Interviewer: The starting design is a nanobody against the GST C-terminal domain of Arabidopsis thaliana probable elongation factor 1-gamma 1.

Nanobody: EVQLVESGGGLVQPGGSLTLSCAASGSSSTPLVMAWYRQAPGKKRELVAGIFILGQTIYMDSVKGRFTISRDNAKNSVYLQMNSLRAEDTAVYYCAALQQDGPPPPLYWGQGTLVTVSS

Target: SLIEYAQIEQWIDFSSLEIYASILRWFGPRMGFMPYSAPAEEGAISTLKRALDALNTHLTSNTYLVGHSITLADIITVCNLNLGFATVMTKKFTSEFPHVERYFWTVVNQPNFTKVLGDVKQTEAVPPI

Predicted starting complex, target first:
């Protein structure tokens, strides 16, 4: 429907602007993409936690972001979350967001995702600077 | 074990163009990030451009608008189109791939390809 289409676009924007951007600002300095700044990293983590909290709340009663099946919103969001899970988001960090954890592992382990991403694993530590 | 093979470096005049290529082999998973770094004589290795699995890109400021990074996930390959080359772009260019194998994700490096921009 038109409402579901609009919801998909909204989640894609949220995923890019809130989730991906925050993860990049946390992960990026540790890979040399940008200079390291402790206050900037603290801000990135804070923004990411607010975004994950909102996502976690939505996923309390929803299996997928829009409707009852995987859409482009889920594909983009799970791939952006994978950047975080693989690099900076340890189990200790993600355990604060249990519905995000459930959602991530449910989606990323489906055959179409494993064809592209392989067997996804979660980082055990934040990379050193 | 992942191996990265770079190609496309060479000598070019200022204002010229080159395309660098890099293929990753030895892993069944698509790299999470593929990137180009460069190292000029007497300087630290620095990021030039990176590209993430969904095609999101990042560039250092001095190359924005002149360089374009792209990737072919089916071939586990990354490309760097370098236009409007300048003398300060002279460096050894290294391909890097952050794989999704095992925690922590291993970072692999190529051996480098020399780009010389000179009259």
């Amino acid at each position: 429907s038109l409402i579901e289409y609009a919801q998909i676009e909204q989640w894609i924007d949220f995923s890019s602007l809130e989730i991906y951007a925050s993860i990049l600002r946390w992960f990026g300095p540790r890979m040399g993409f940008m200079p390291y700044s402790a206050p900037a990293e603290e801000g990135a983590i804070s923004t990411l936690k607010r975004a994950l909290d909102a996502l976690n709340t939505h996923l309390t009663s929803n299996t997928y972001l829009v409707g009852h099946s995987i859409t482009l919103a889920d594909i983009i969001t799970v791939c952006n979350l994978n950047l975080g899970f693989a690099t900076v988001m340890t189990k200790k960090f993600t355990s604060e967001f249990p519905h995000v954890e459930r959602y991530f592992w449910t989606v990323v382990n489906q055959p179409n995702f494993t064809k592209v991403l392989g067997d996804v694993k979660q980082t055990e530590a934040v990379p050193p600077i | 074990e992942v191996q990265l093979v770079e190609s496309g470096g060479g000598l070019v005049q200022p204002g010229g163009s080159l395309t660098l290529s890099c293929a990753a082999s030895g892993s069944s998973s698509t790299p999470l990030v593929m990137a180009w770094y460069r190292q000029a004589p007497g300087k630290k290795r620095e990021l030039v451009a990176g590209i993430f699995i969904l095609g999101q890109t990042i560039y250092m400021d001095s190359v924005k608008g002149r360089f374009t990074i792209s990737r072919d996930n089916a071939k586990n390959s990354v490309y760097l189109q370098m236009n409007s080359l300048r003398a300060e772009d002279t460096a050894v260019y290294y391909c890097a791939a952050l794989q999704q194998d095992g925690p922590p994700p291993p970072l692999y490096w190529g051996q480098g390809t020399l780009v010389t921009v000179s009259s």

How does it sit, numbering each chain sequentially rather than by antibody convention?

Designer: Its CDR2 loop lies against target helices, CDR1 touches target L83 and V116, and CDR3 reaches the target loop around T123. Framework residues Y37 and L47 meet target M31 and F33. These structures and binding effects are computed, not measured, and may be mistaken. Residues are the binder's unless I say target.

Interviewer: Would Q56->V in CDR2 make the binder better?

Designer: Probably not; it looks far worse. Q56 rests against target Y20 and hydrogen-bonds to target N80. Valine's side chain cannot make that bond, a plausible cause, though the mutant has no reliable pose to inspect.

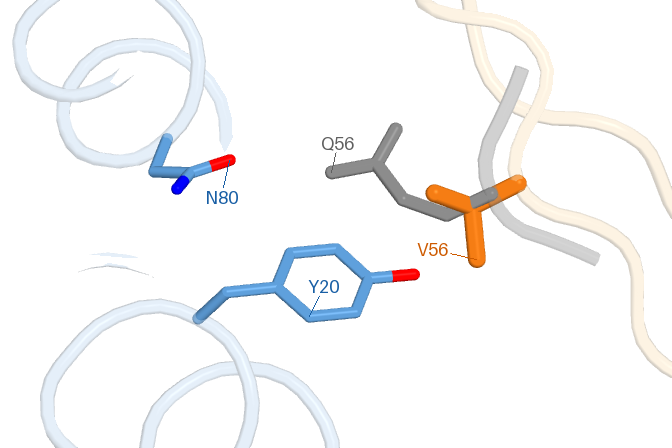
Q56->V near target Y20 and N80, with the old side chain gray, the new orange and target residues blue. These views use one predicted model apiece and draw its polar contacts as dashes; the description keeps to bonds found in a majority of the models.

Interviewer: Does it bind better with I58->F in CDR2 and L98->D in CDR3?

Designer: No, predicted binding is far worse, and the placement becomes uncertain. I58 originally touches target L24 and F33, and L98 touches target F27. Extra bulk or a charge could disturb these hydrophobic contacts, but the effects cannot be separated.

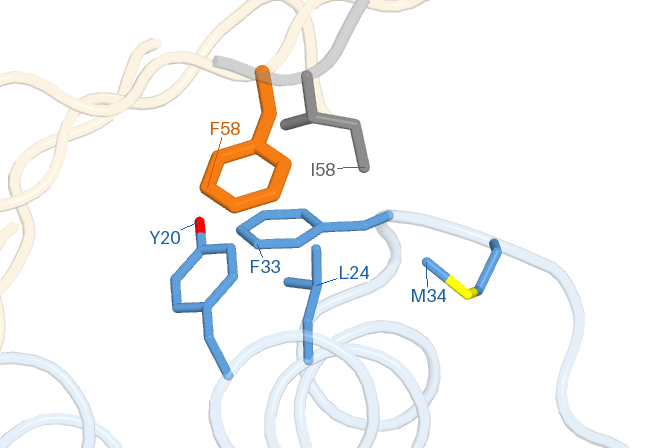
I58->F near target Y20, L24, F33 and M34.

Interviewer: Do V33->I in CDR1 and L54->K in CDR2 undermine what the design does well?

Designer: Yes, severely, in the prediction. V33 only grazes the target, while L54 sits against target I76 and C79. No dependable pose emerges. Lysine may suit that nonpolar patch poorly, though either substitution could be responsible.

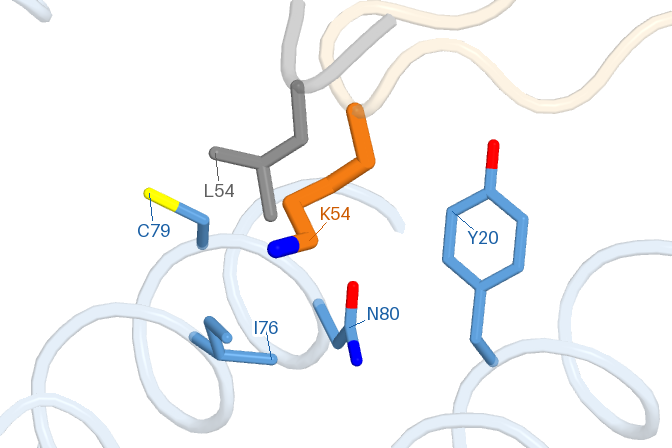
L54->K near target Y20, I76, C79 and N80.

Interviewer: Would P104->I in CDR3 improve it?

Designer: Probably, yes, by a lot, making this the best design so far. Neither residue holds a steady target contact here. T30 gains a backbone-to-backbone hydrogen bond with target V116, while Q100 loses its bond to target L117 and P103 leaves target E124. These contacts don't explain the gain; removing proline may let the loop settle differently.

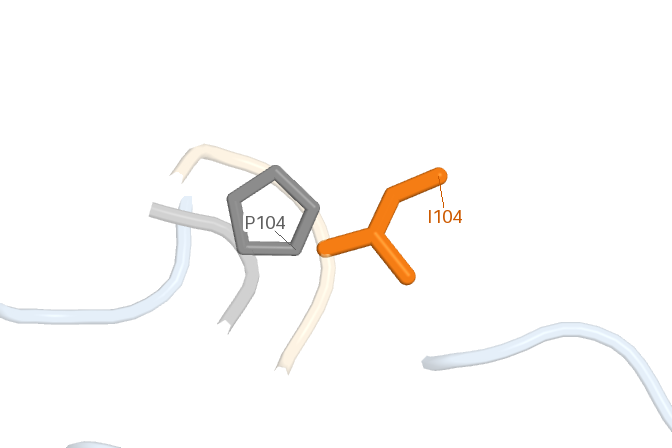
P104->I, with no target residue close enough to draw.

Interviewer: Keeping I104, does it bind better with L98->I?

Designer: No, it is predicted to be worse. Leucine lies against target F27 and T87, whereas isoleucine only brushes that F27, and L107 loses target M31. Branching nearer the backbone seems to spoil the fit.

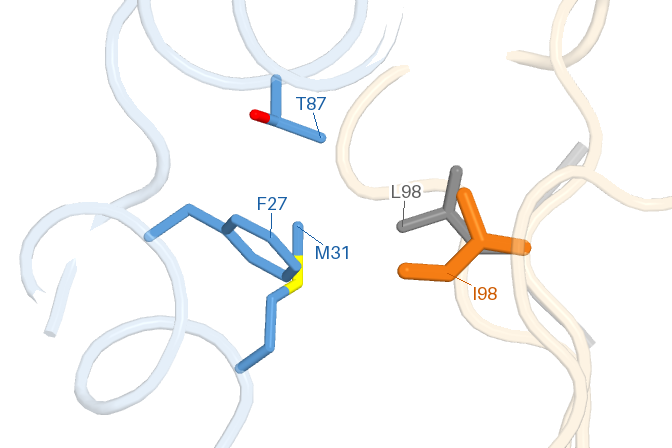
L98->I near target F27, M31 and T87.

Interviewer: Does F52->R in CDR2 undermine the best design so far?

Designer: Yes, the predicted setback is large. F52 nestles among target Y20, L24, F27, F33 and L83. Arginine keeps only the first and hydrogen-bonds to target N80, while L54 and Q56 each lose a contact. That bond and new contacts elsewhere apparently cannot replace a ring filling a hydrophobic pocket.

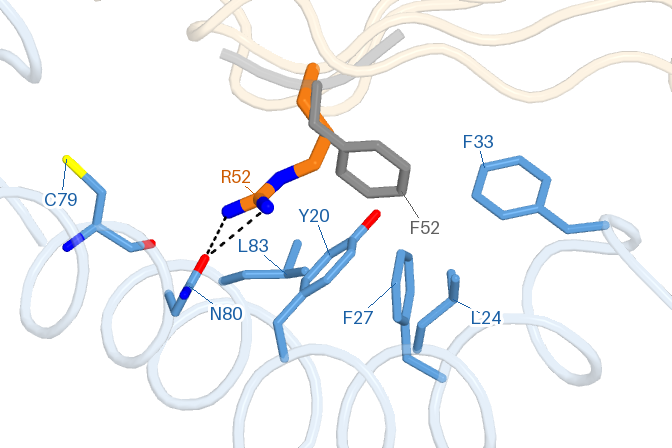
F52->R near target Y20, L24, F27, F33, N80 and L83.

Interviewer: Would P105->Y in CDR3 make it better?

Designer: Probably not; it looks worse. Proline skims target P127, and tyrosine settles against target A86. Meanwhile Q100 trades its hydrogen bond with target N82 for one to the backbone of target D119, so the larger ring may displace the loop.

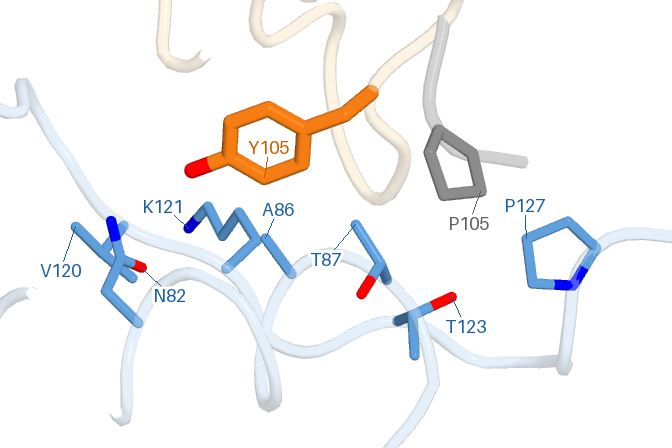
P105->Y near target N82, A86 and P127.

Interviewer: Is binding better with Q100->N in CDR3?

Designer: No, it is predicted to be about the same, so Q100 stays. Both residues touch target A86 and bond to the backbone of target K121. The shorter asparagine loses target N82 and V120, but P103 gains packing and a backbone bond with target E124, perhaps compensating.

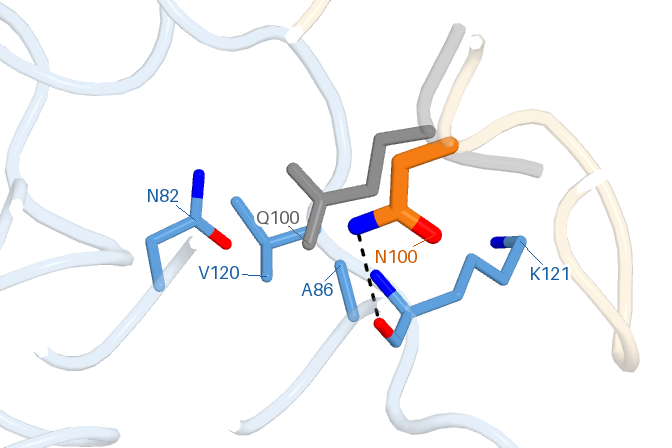
Q100->N near target N82, A86, V120 and K121.

Interviewer: Do F52->Y and I53->L in CDR2 undermine the design?

Designer: Yes, expected binding is worse. Tyrosine bonds to the backbone of target C79 but gives up target L24, F27 and F33, and I58 also loses target L24. Position 53 stays peripheral. I suspect the hydroxyl repositions the ring, though this pair doesn't isolate it.

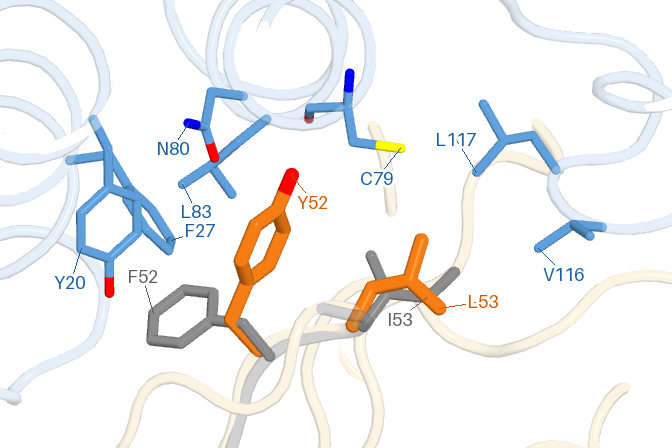
F52->Y and I53->L near target Y20, F27, C79, L83 and L117.

Interviewer: Would Q56->S help?

Designer: Probably not; it looks worse. Serine loses the bond to target N80 and scarcely reaches target Y20, while F52 loses target F27 and F33. Polarity without glutamine's length seems insufficient.

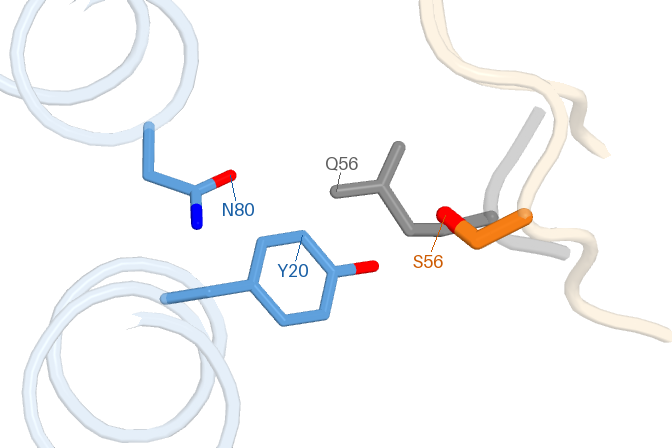
Q56->S near target Y20 and N80.

Interviewer: Does it bind better with Q99->L and P105->A in CDR3?

Designer: Yes, predicted binding improves, and both carry forward. Position 99 has no lasting target contact either way, and position 105 shifts its light touch from target P127 to A86. L32 gains target A86, and P103 gains packing and a backbone bond with target E124, although T30 loses its backbone-to-backbone bond. The benefit may be indirect, and neither substitution can claim it alone.

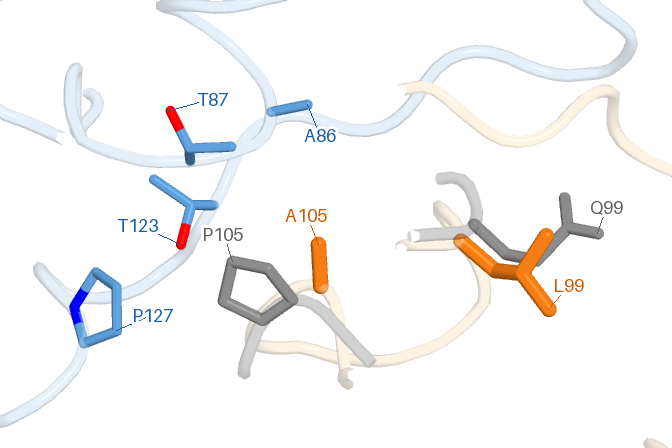
Q99->L and P105->A near target A86, T87, T123 and P127.

Interviewer: Does Q56->F undermine that design?

Designer: Yes, heavily, by prediction. The ring contacts target Y20 and L24 but cannot hydrogen-bond to target N80 as glutamine does, and L54 loses target I76. Added hydrophobic contact looks a poor trade for that bond.

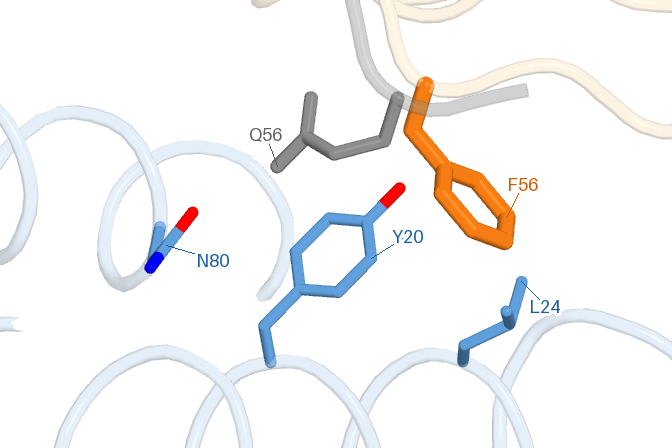
Q56->F near target Y20, L24 and N80.

Interviewer: Would L32->F in CDR1 with P103->G in CDR3 make it better?

Designer: Probably not; it looks far worse. Position 32 expands from target A86 to target N82, L83 and T87 as well, but glycine loses proline's hold on target E124. T30, L54 and I104 also lose contacts. Crowding by the ring, a floppier loop, or both could explain it.

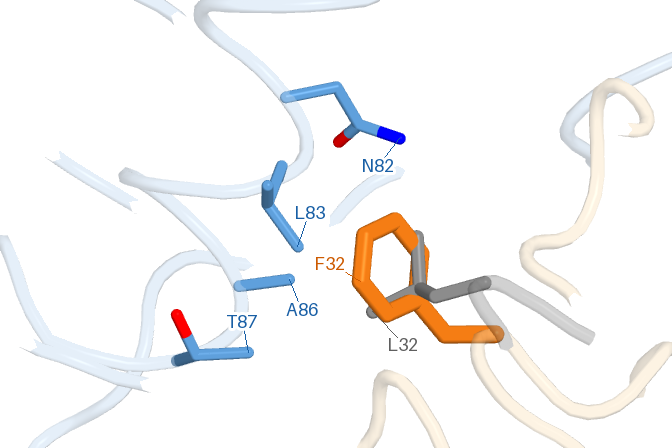
L32->F near target N82, L83, A86 and T87.

Interviewer: Does it bind better with Q100->S?

Designer: No, modelled binding is worse. Serine bonds to target K121 backbone to backbone, but lacks glutamine's contacts with target N82 and A86. L32 loses target A86 and I104 loses target P127. Serine may be too small to support this arrangement.

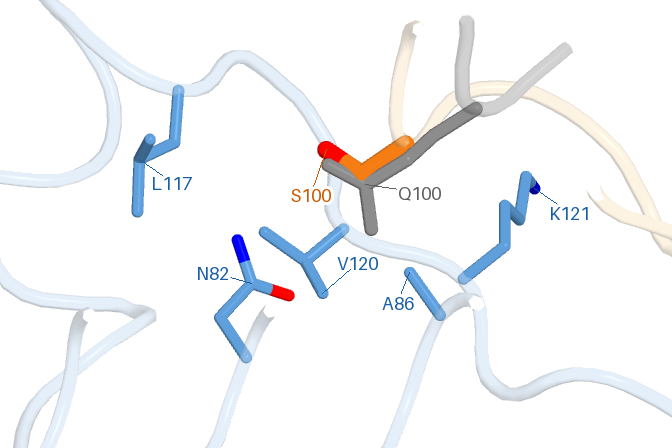
Q100->S near target N82, A86 and K121.

Interviewer: Does Q100->N, now alongside L99 and A105, undermine the best design so far?

Designer: No, it is predicted to build on it, and it is kept. Asparagine gives up target N82 and A86 but retains the bond to the backbone of target K121 and nestles against that residue. V33 gains target M31. The same substitution looks neutral with Q99 and P105, so its value appears to depend on the surrounding loop.

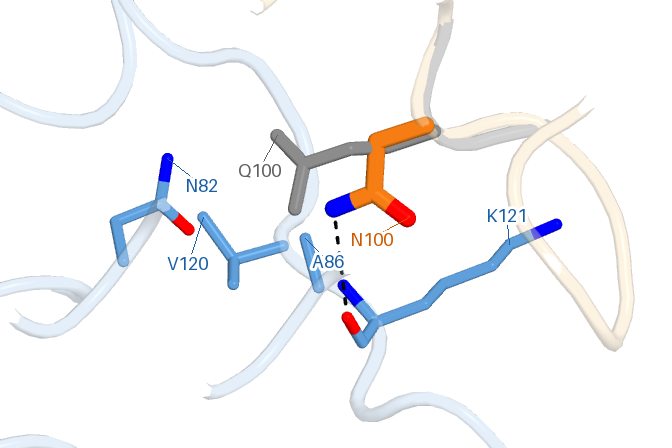
Q100->N beside target N82, A86, V120 and K121.

Interviewer: Would I53->V make the binder better?

Designer: Probably not; it looks unchanged, and I53 stays. Both side chains merely graze target L117, so trimming a carbon presumably costs little.

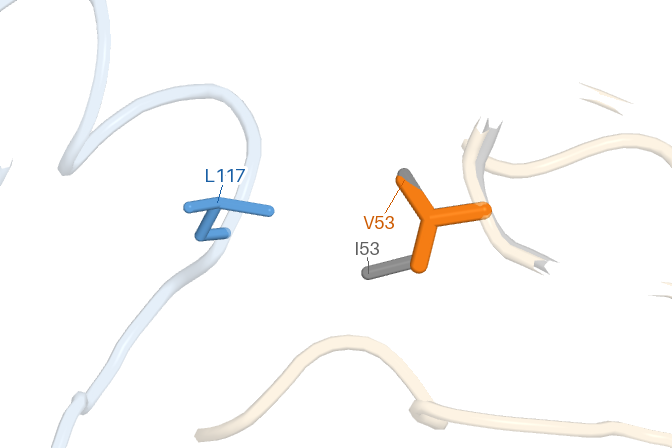
I53->V near target L117.

Interviewer: Which design ranks best overall?

Designer: The one carrying Q99->L, Q100->N, P104->I and P105->A. It is predicted to bind far better than the start, with a confidently modelled interface.

Its sequence: EVQLVESGGGLVQPGGSLTLSCAASGSSSTPLVMAWYRQAPGKKRELVAGIFILGQTIYMDSVKGRFTISRDNAKNSVYLQMNSLRAEDTAVYYCAALLNDGPIAPLYWGQGTLVTVSS

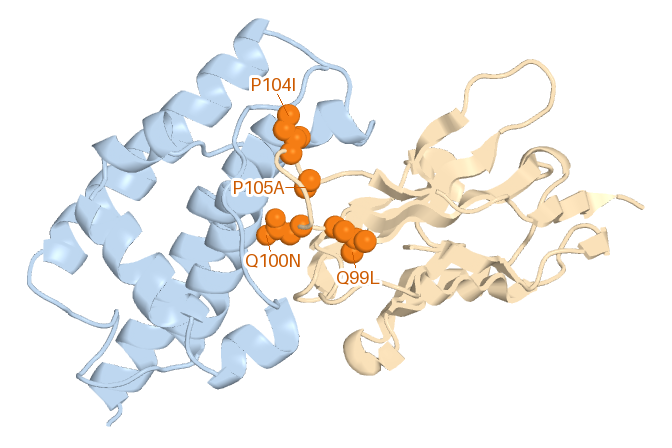
The final complex, with the target pale blue, the binder pale orange and side chains differing from the start as orange spheres.

Interviewer: What does this target want from a binder?

Designer: The predictions favor a hydrophobic core with a well-placed polar neighbor. F52 fills the pocket of target Y20, L24, F33 and L83, while Q56 supplies an amide long enough to reach target N80. Aliphatic side chains surround them: L54 on target I76 and C79, I58 on target L24 and F33, and L98 on target F27.

In CDR3, they favor N100 against target K121, P103 against target E124, and I104, which ends up against target A125 and P127, together with the L99 and A105 pair. They disfavor arginine at 52, losing the amide at 56, isoleucine at 98, serine at 100 and tyrosine at 105. Less directly, the paired mutants caution against charges at 54 and 98 and extra bulk at 32 and 58.